# Side chains at the interface of a minibinder and a DUF600 protein

The target is a DUF600 family protein from Gammaproteobacteria, or possibly one domain of it. Its site consists of an exposed β-strand and the surrounding loops and helices, which carry both hydrophobic and charged side chains.

Target sequence: MNVDDIYNSVAQNMLVNIGRQEWSKAVIEVEYYGDDALKMKGGFHQKNTDFTSFKFRNFDRKIVNDFQQLHEITTENDSNKWNRAVFYLKPTGEFNIDFSWDQELADEIEWLNDE

Starting minibinder, 75 residues: MNRLVRRFFRLVPPRRVHYKARRLLADIDLDAASVFVSEEDVGDGLLRVTLGVAADDQFVFRSGVVDEEDLRRRR

Here is the predicted structure of the unmutated complex.
């Protein structure tokens, strides 16, 4: 599976969970704790209301594999280290993803696993 | 703590099991969440044990690989 297939899989899962609702932007935020753990939050902005959280119990569970594979591919050469990702989606199908490194999270993970 | 969550951390303990569980699940109402634990044979006498916690507003995933013999001793 390549990166484009992963992005399409994530977007499809989000679209299904938004359903027929009116919306202007959707987001999934990921905290990556390593191979063995991750956390997701997210939702969408409706045009006439603030923010509506996704109901993650309704997501296809493949979304975990999607982000695990994405992490594996995007960090393969140690050039794009990240432990946070934000996936944005618009109703037009346009998407964007931002990766970042949160050093406080990294330090906490090291402490939890440690020494 | 939910029975399945407790079972997971007994089978796949981190070195600081209480703190890691609290950090991952800190803002989730476990009574309202869907919780599952599964086991997958990954060969060579190893099992992958997986925890999933799906709340309305967030999802937490954790897994670990354990020796099948060690798992039987912990049961």
């Amino acid at each position: 599976m390549n990166v484009d297939d992963i992005y399409n899989s994530v977007a499809q899962n989000m679209l299904v969970n938004i359903g027929r609702q009116e919306w202007s932007k959707a987001v999934i935020e990921v905290e990556y704790y390593g191979d063995d753990a991750l956390k997701m939050k997210g939702g969408f902005h409706q045009k006439n209301t603030d923010f509506t959280s996704f109901k993650f119990r309704n997501f296809d569970r493949k979304i975990v594999n999607d982000f695990q594979q994405l992490h594996e591919i995007t960090t393969e050469n140690d050039s794009n280290k990240w432990n946070r990702a934000v996936f944005y989606l618009k109703p037009t199908g346009e998407f964007n993803i931002d990766f970042s490194w949160d050093q406080e999270l990294a330090d906490e993970i090291e402490w939890l696993n440690d020494e | 703590m939910n029975r399945l969550v407790r079972r997971f951390f007994r089978l796949v303990p981190p070195r600081r099991v209480h703190y890691k569980a609290r950090r991952l699940l800190a803002d989730i109402d476990l009574d309202a969440a869907s919780v599952f634990v599964s086991e997958e044979d990954v060969g060579d006498g190893l099992l992958r044990v997986t925890l999933g916690v799906a709340a309305d507003d967030q999802f937490v995933f954790r897994s670990g690989v354990v020796d099948e013999e060690d798992l039987r001793r912990r049961r």

The binder's third strand pairs with the target's backbone at Asp36, Leu38 and Met40, while its second helix lies against target Tyr33 and the target's C-terminal end. Every structure and every effect on binding described here is computed, not measured. Each candidate is built on and compared with the reference, meaning the best design up to that point.

## The second helix and the loops around the sheet

The first candidate, p.Arg16Lys, is about as good a predicted binder as the reference. In the binder's second helix, Arg16 rests on target Trp111, hydrogen-bonds to its backbone and forms a salt bridge with target Asp114. Lysine keeps the Trp111 interactions and trades the salt bridge for contact with target Leu112, apparently an even exchange. Arginine stays.

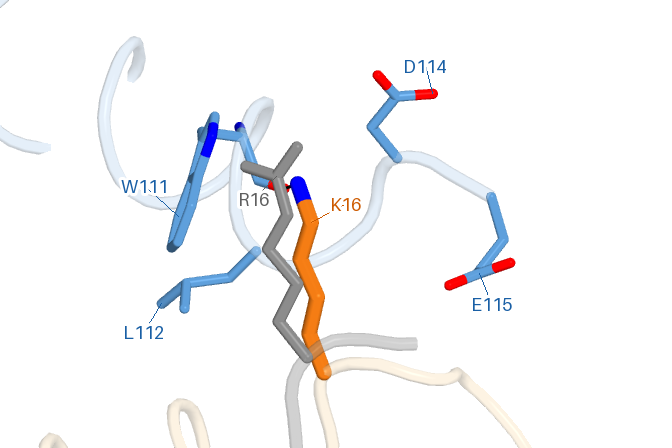
The p.Arg16Lys change, with the old side chain in gray, the new one in orange, and target Trp111, Leu112, Asp114 and Glu115 in blue. Throughout, dashed lines are the polar contacts of just the one model drawn; a bond that most other predictions lack is treated as absent in the text.

With p.Ala33Gly, the design is a much poorer predicted binder. This loop alanine only grazes target Arg57, and the glycine version cannot be placed reliably on the target, so contacts do not explain the loss. Glycine may make the loop too flexible.

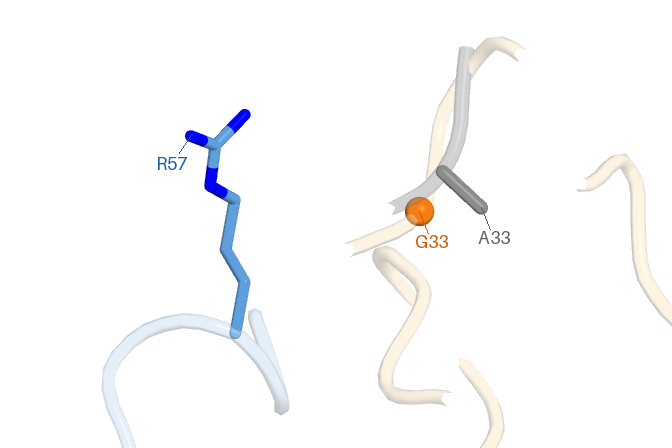
The p.Ala33Gly change beside target Arg57.

The change p.Ala55Trp gives a poorer predicted binder. Ala55, in the binder's second strand, makes a main-chain hydrogen bond with target Phe56. No dependable complex emerges with tryptophan, perhaps because its large ring does not fit where the backbones approach each other.

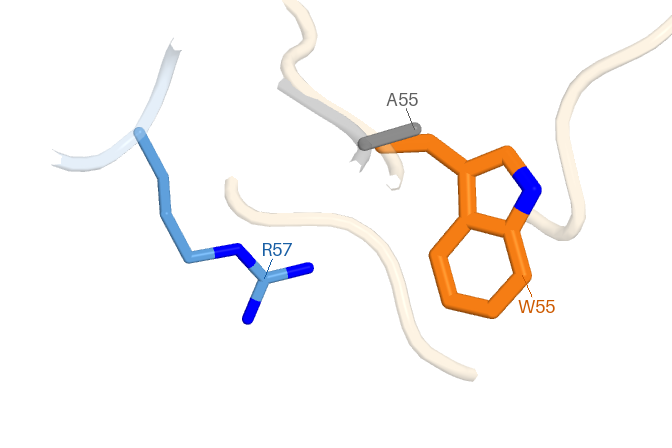
The p.Ala55Trp change near target Arg57.

Combining p.Arg23Lys + p.Ala33Val + p.Asp56Glu + p.Phe61Val produces a much poorer predicted binder. In the reference, binder Arg23 forms salt bridges with target Glu31 and Glu108 and hydrogen-bonds to target Tyr33. Binder Asp56 pairs with target Arg57, which binder Ala33 skims, and binder Phe61 covers target Leu38 and Val64. The candidate's placement is uncertain, and no single change can be blamed.

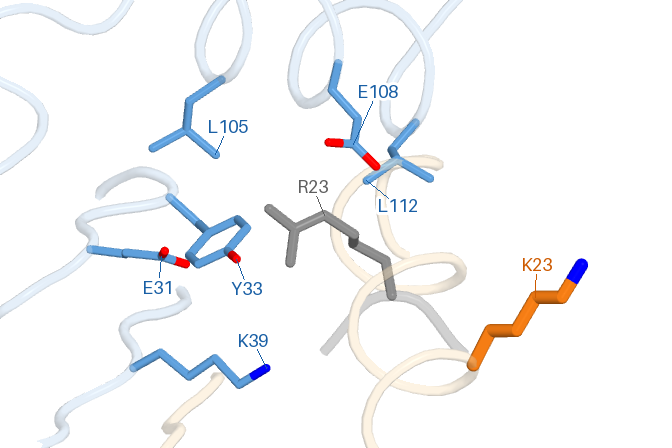
The p.Arg23Lys change, with the candidate laid onto the reference's pose, among target Glu31, Tyr33, Lys39, Glu108 and Leu112.

Predicted binding is essentially unchanged by p.Ala32Arg. This binder loop position hydrogen-bonds to target Arg57 through its backbone, which arginine does too. Binder Arg16 and Lys20 lose some packing at no evident cost, and the starting design remains the reference.

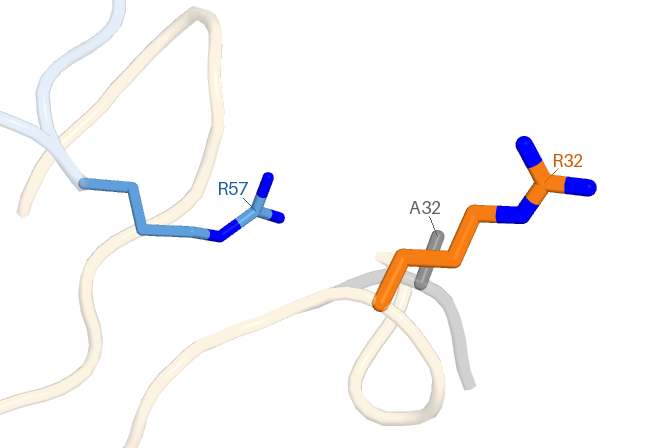
The p.Ala32Arg change next to target Arg57.

The p.Asp57Gly candidate is a better predicted binder and becomes the reference. In the turn before the binder's third strand, aspartate only brushes the target around Gly42 and Phe54. Glycine makes a main-chain hydrogen bond with target Gly42, although binder Ala55 and Asp56 give up theirs with target Phe56. Having no side chain probably lets the turn settle closer and extend the strand pairing.

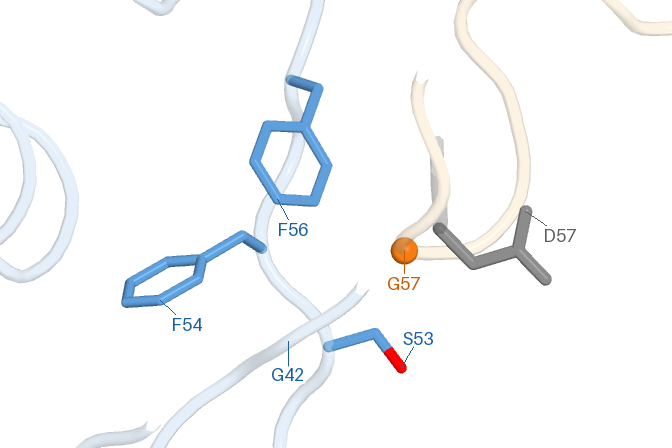
The p.Asp57Gly change with target Gly42, Ser53, Phe54 and Phe56.

## The sheet and its paired edge

With p.Phe36Val, the design is neither a better nor a poorer predicted binder. Phe36, on the binder's first strand, leans against target Arg57 and Arg61, whereas valine makes no lasting contact. The ring's packing seems to contribute little, though the reference retains it.

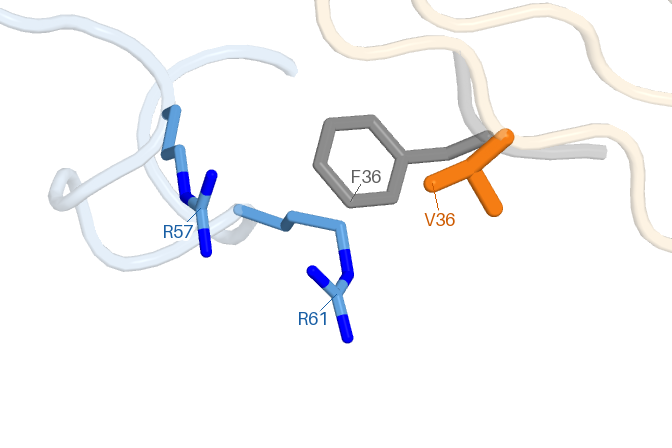
The p.Phe36Val change opposite target Arg57 and Arg61.

A much poorer predicted binder results from p.Phe59Gln. Phe59, on the binder's third strand, sits among target Met40, Phe56 and Val64. Glutamine preserves the backbone pairing with Met40, still touches Met40 and Phe56, and adds a hydrogen bond to target Arg61, but loses Val64. The new bond probably cannot repay the cost of putting a polar amide in a hydrophobic patch.

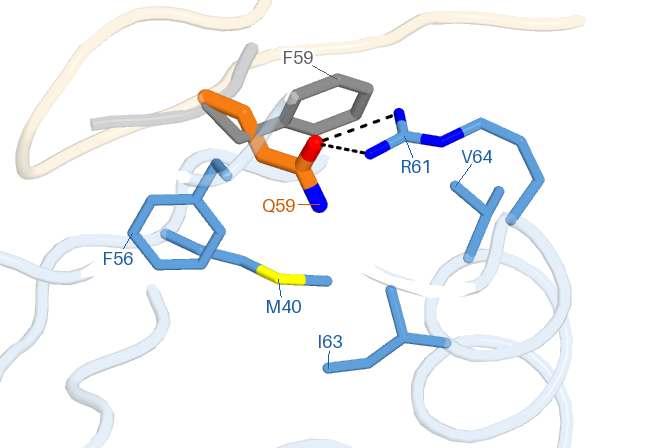
The p.Phe59Gln change among target Met40, Phe56, Arg61, Ile63 and Val64.

At the same position, p.Phe59Ala makes a poorer predicted binder. Alanine keeps the backbone bond and touches target Phe56, but its side chain no longer reaches target Met40 or Val64. The penalty is milder than with glutamine, suggesting that underfilling this patch costs less than filling it with a polar group.

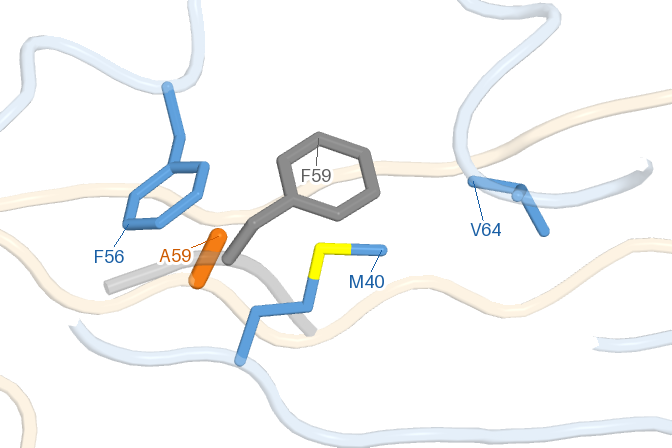
The p.Phe59Ala change facing target Met40, Phe56 and Val64.

The p.Phe61Leu candidate is a poorer predicted binder. Further along the third strand, binder Phe61 spreads across target Asp36, Ala37, Leu38 and Val64. Leucine holds the main-chain bond to Leu38 but packs only against Val64. Hydrophobicity alone seems insufficient here without the breadth of an aromatic ring.

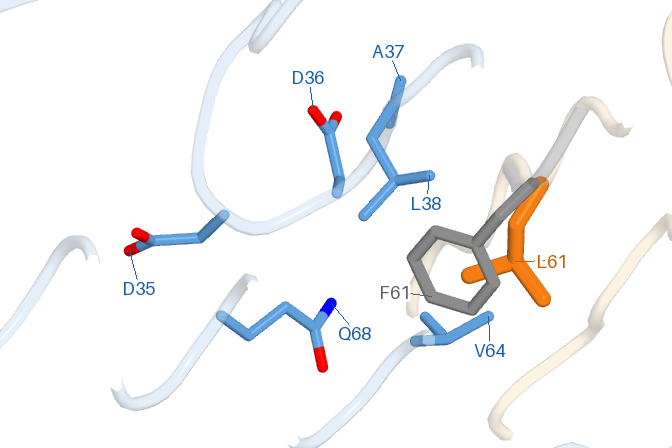
The p.Phe61Leu change with target Asp36, Ala37, Leu38 and Val64.

Introducing p.Gln58Leu leaves predicted binding about where it was. At the start of the binder's third strand, both glutamine and leucine lie against target Lys41, so the amide appears dispensable. The change is not carried forward.

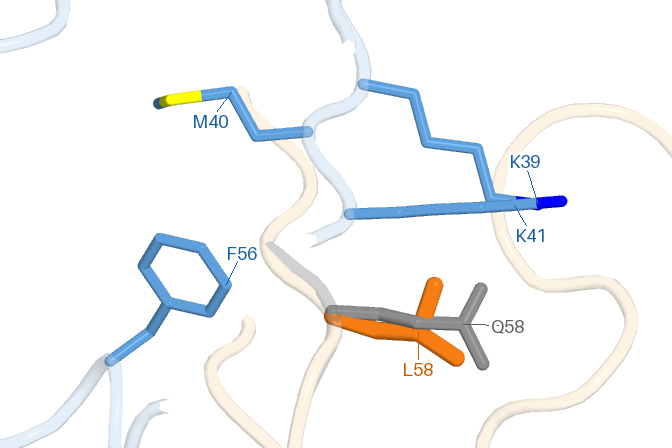
The p.Gln58Leu change near target Lys39, Met40, Lys41 and Phe56.

Back on the first strand, p.Phe36Gln yields a comparable predicted binder and is not kept. A hydrogen bond to target Arg61 replaces the ring's packing against target Arg57 and Arg61. Unlike binder position 59, this spot accepts an amide, plausibly because its neighbours are charged.

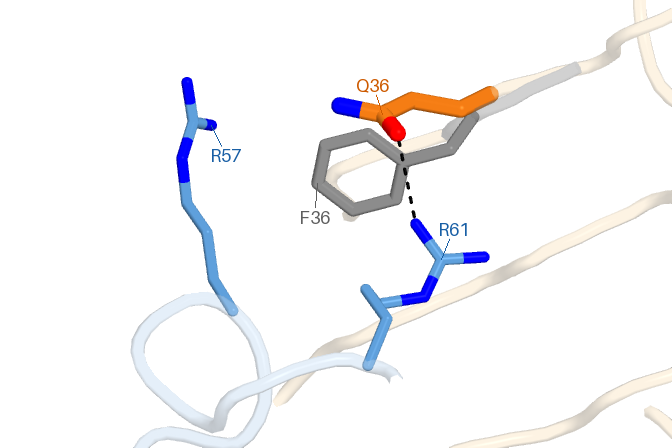
The p.Phe36Gln change beside target Arg57 and Arg61.

With p.Arg62Val, the design is a much better predicted binder and takes over as the reference. Arg62, on the binder's third strand, has a salt bridge with target Asp36, while valine scarcely meets target Asp36 or Ala37. Elsewhere, target Lys39 gains packing from binder Leu24 and a salt bridge from binder Asp27, and binder Arg16 and Tyr19 let go of target Trp111. The local contacts do not explain so large a gain. Valine favors β-structure, so it may steady the pairing strand.

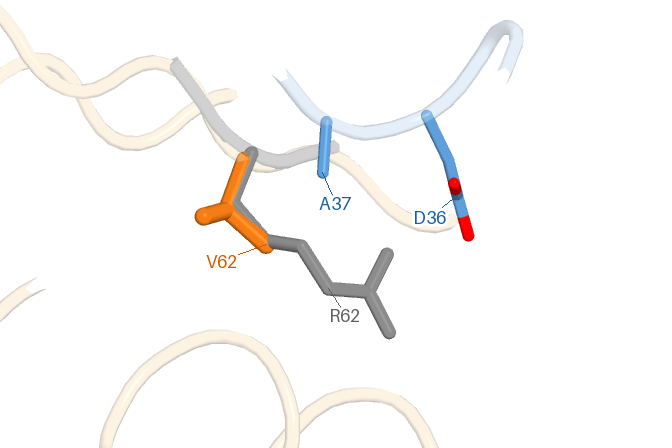
The p.Arg62Val change alongside target Asp36 and Ala37.

The change p.Gly52Ile makes no clear difference to predicted binding. Glycine in the binder's second strand has no persistent target contact, and isoleucine reaches target Arg61. That added packing does not displace the reference.

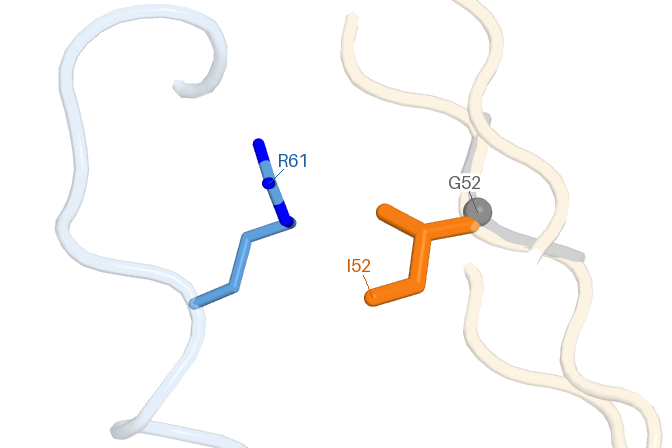
The p.Gly52Ile change next to target Arg61.

Together, p.Tyr19Asn + p.Leu47Val + p.Gly52Ile + p.Phe61Tyr make a better predicted binder, and all four pass into the reference. In the binder's helix, Asn19 largely gives up the contact tyrosine has with target Glu115, while second-strand position 47 stays off the interface. Binder Ile52 again meets target Arg61, and binder Tyr61 reproduces phenylalanine's packing and backbone bond. Salt bridges also appear from binder Asp27 to target Lys41 and from binder Asp56 to target Lys55. Since p.Gly52Ile is neutral alone and the others are not tested separately, the credit belongs to the set.

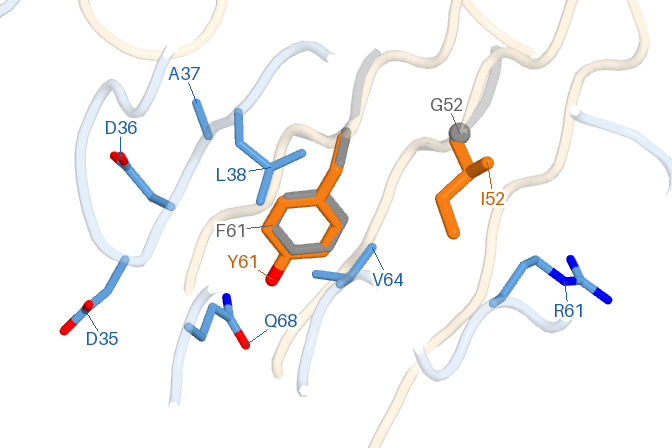
The p.Phe61Tyr and p.Gly52Ile changes with target Asp36, Ala37, Leu38, Arg61 and Val64.

## The helix and strands flanking the paired edge

The candidate p.Leu24Asp + p.Asp27Pro + p.Ala33Tyr + p.Ala55Val is a much poorer predicted binder. In the reference, the binder's helical Leu24 nestles against target Tyr33 and Lys39, and its loop residue Asp27 pairs with target Lys39 and Lys41. Neither replacement maintains a target contact, and the binder shifts. Binder Tyr33 only grazes target Arg57, as alanine does, and binder Val55 stays clear of the target. Losing both hydrophobic packing and charge pairing is a plausible cause, but the four effects cannot be separated.

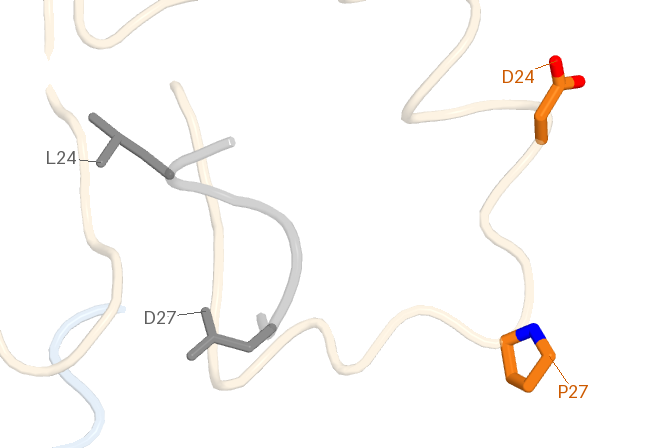
The p.Leu24Asp and p.Asp27Pro changes, with the old binder laid onto the new pose and no target residue near enough to draw.

After p.Arg15Asp, predicted binding is much the same, and the reference stands. Arg15 in the binder's second helix touches target Glu115, and aspartate loses that contact. Tolerance of a charge reversal suggests that this end of the helix is peripheral.

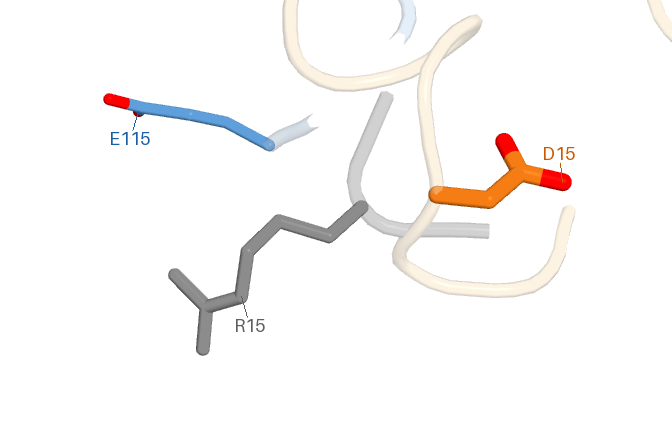
The p.Arg15Asp change near target Glu115.

The p.Phe36Glu candidate is on a par with the reference as a predicted binder and is not adopted. Glutamate turns packing against target Arg61 into a salt bridge, while binder Ser34 loses its hydrogen bond to target Arg57. Aromatic, small hydrophobic, amide and acidic residues thus fare alike at this first-strand position.

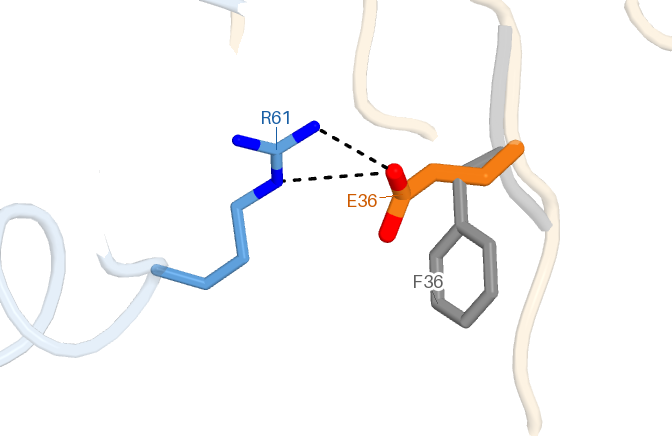
The p.Phe36Glu change facing target Arg61.

With p.Ala54Lys, the design becomes a much poorer predicted binder. Ala54, in the binder's second strand, tucks against target Phe56 and Arg57. Lysine instead hydrogen-bonds to target Asn65, with the binder docked differently. A long, positive side chain probably cannot occupy a tight space beside an arginine.

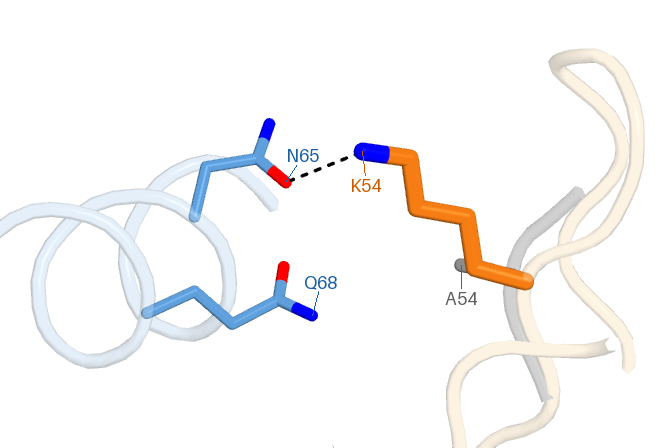
The p.Ala54Lys change, with the old binder laid onto the new pose, near target Asn65 and Gln68.

## The interface as a whole

The best design carries p.Tyr19Asn + p.Leu47Val + p.Gly52Ile + p.Asp57Gly + p.Phe61Tyr + p.Arg62Val. It is a much better predicted binder than the start, and its interface is modelled with confidence.

Final sequence: MNRLVRRFFRLVPPRRVHNKARRLLADIDLDAASVFVSEEDVGDGLVRVTLIVAADGQFVYVSGVVDEEDLRRRR

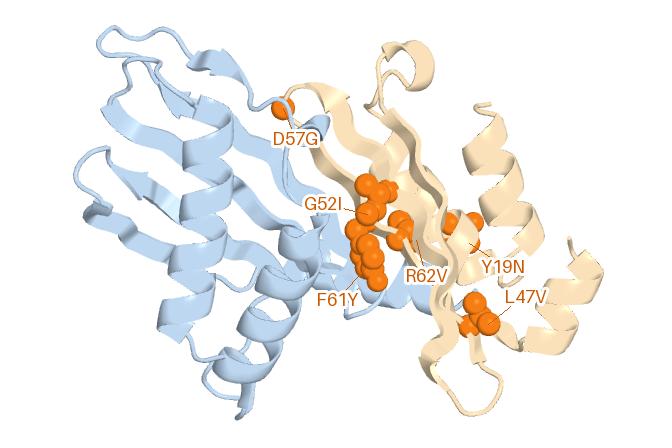
The whole final complex, with the target in pale blue, the binder in pale orange and the side chains that differ from the start as orange spheres.

The predictions favor a binder whose turn and third strand, residues 57 to 63, pair with the target's backbone from Gly42 to Asp36. Along that stretch they prefer glycine at 57, phenylalanine at 59 against target Met40, Phe56 and Val64, an aromatic ring at 61, and valine over arginine at 62.

Around this core, binder Lys20 pairs with target Asp36, binder Arg23 with target Glu108, and binder Asp27 with target Lys39 and Lys41, while binder Leu24 covers target Tyr33. None of these four binder residues is tested alone, so their individual weight is uncertain. Binder positions 15, 16, 32, 36 and 58 tolerate the substitutions tried.

The predictions also favor keeping the binder's alanines at 33, 54 and 55. What to avoid is glycine at 33, a long positive side chain at 54, a bulky one at 55, a polar or undersized residue at 59, and loss of the ring at 61.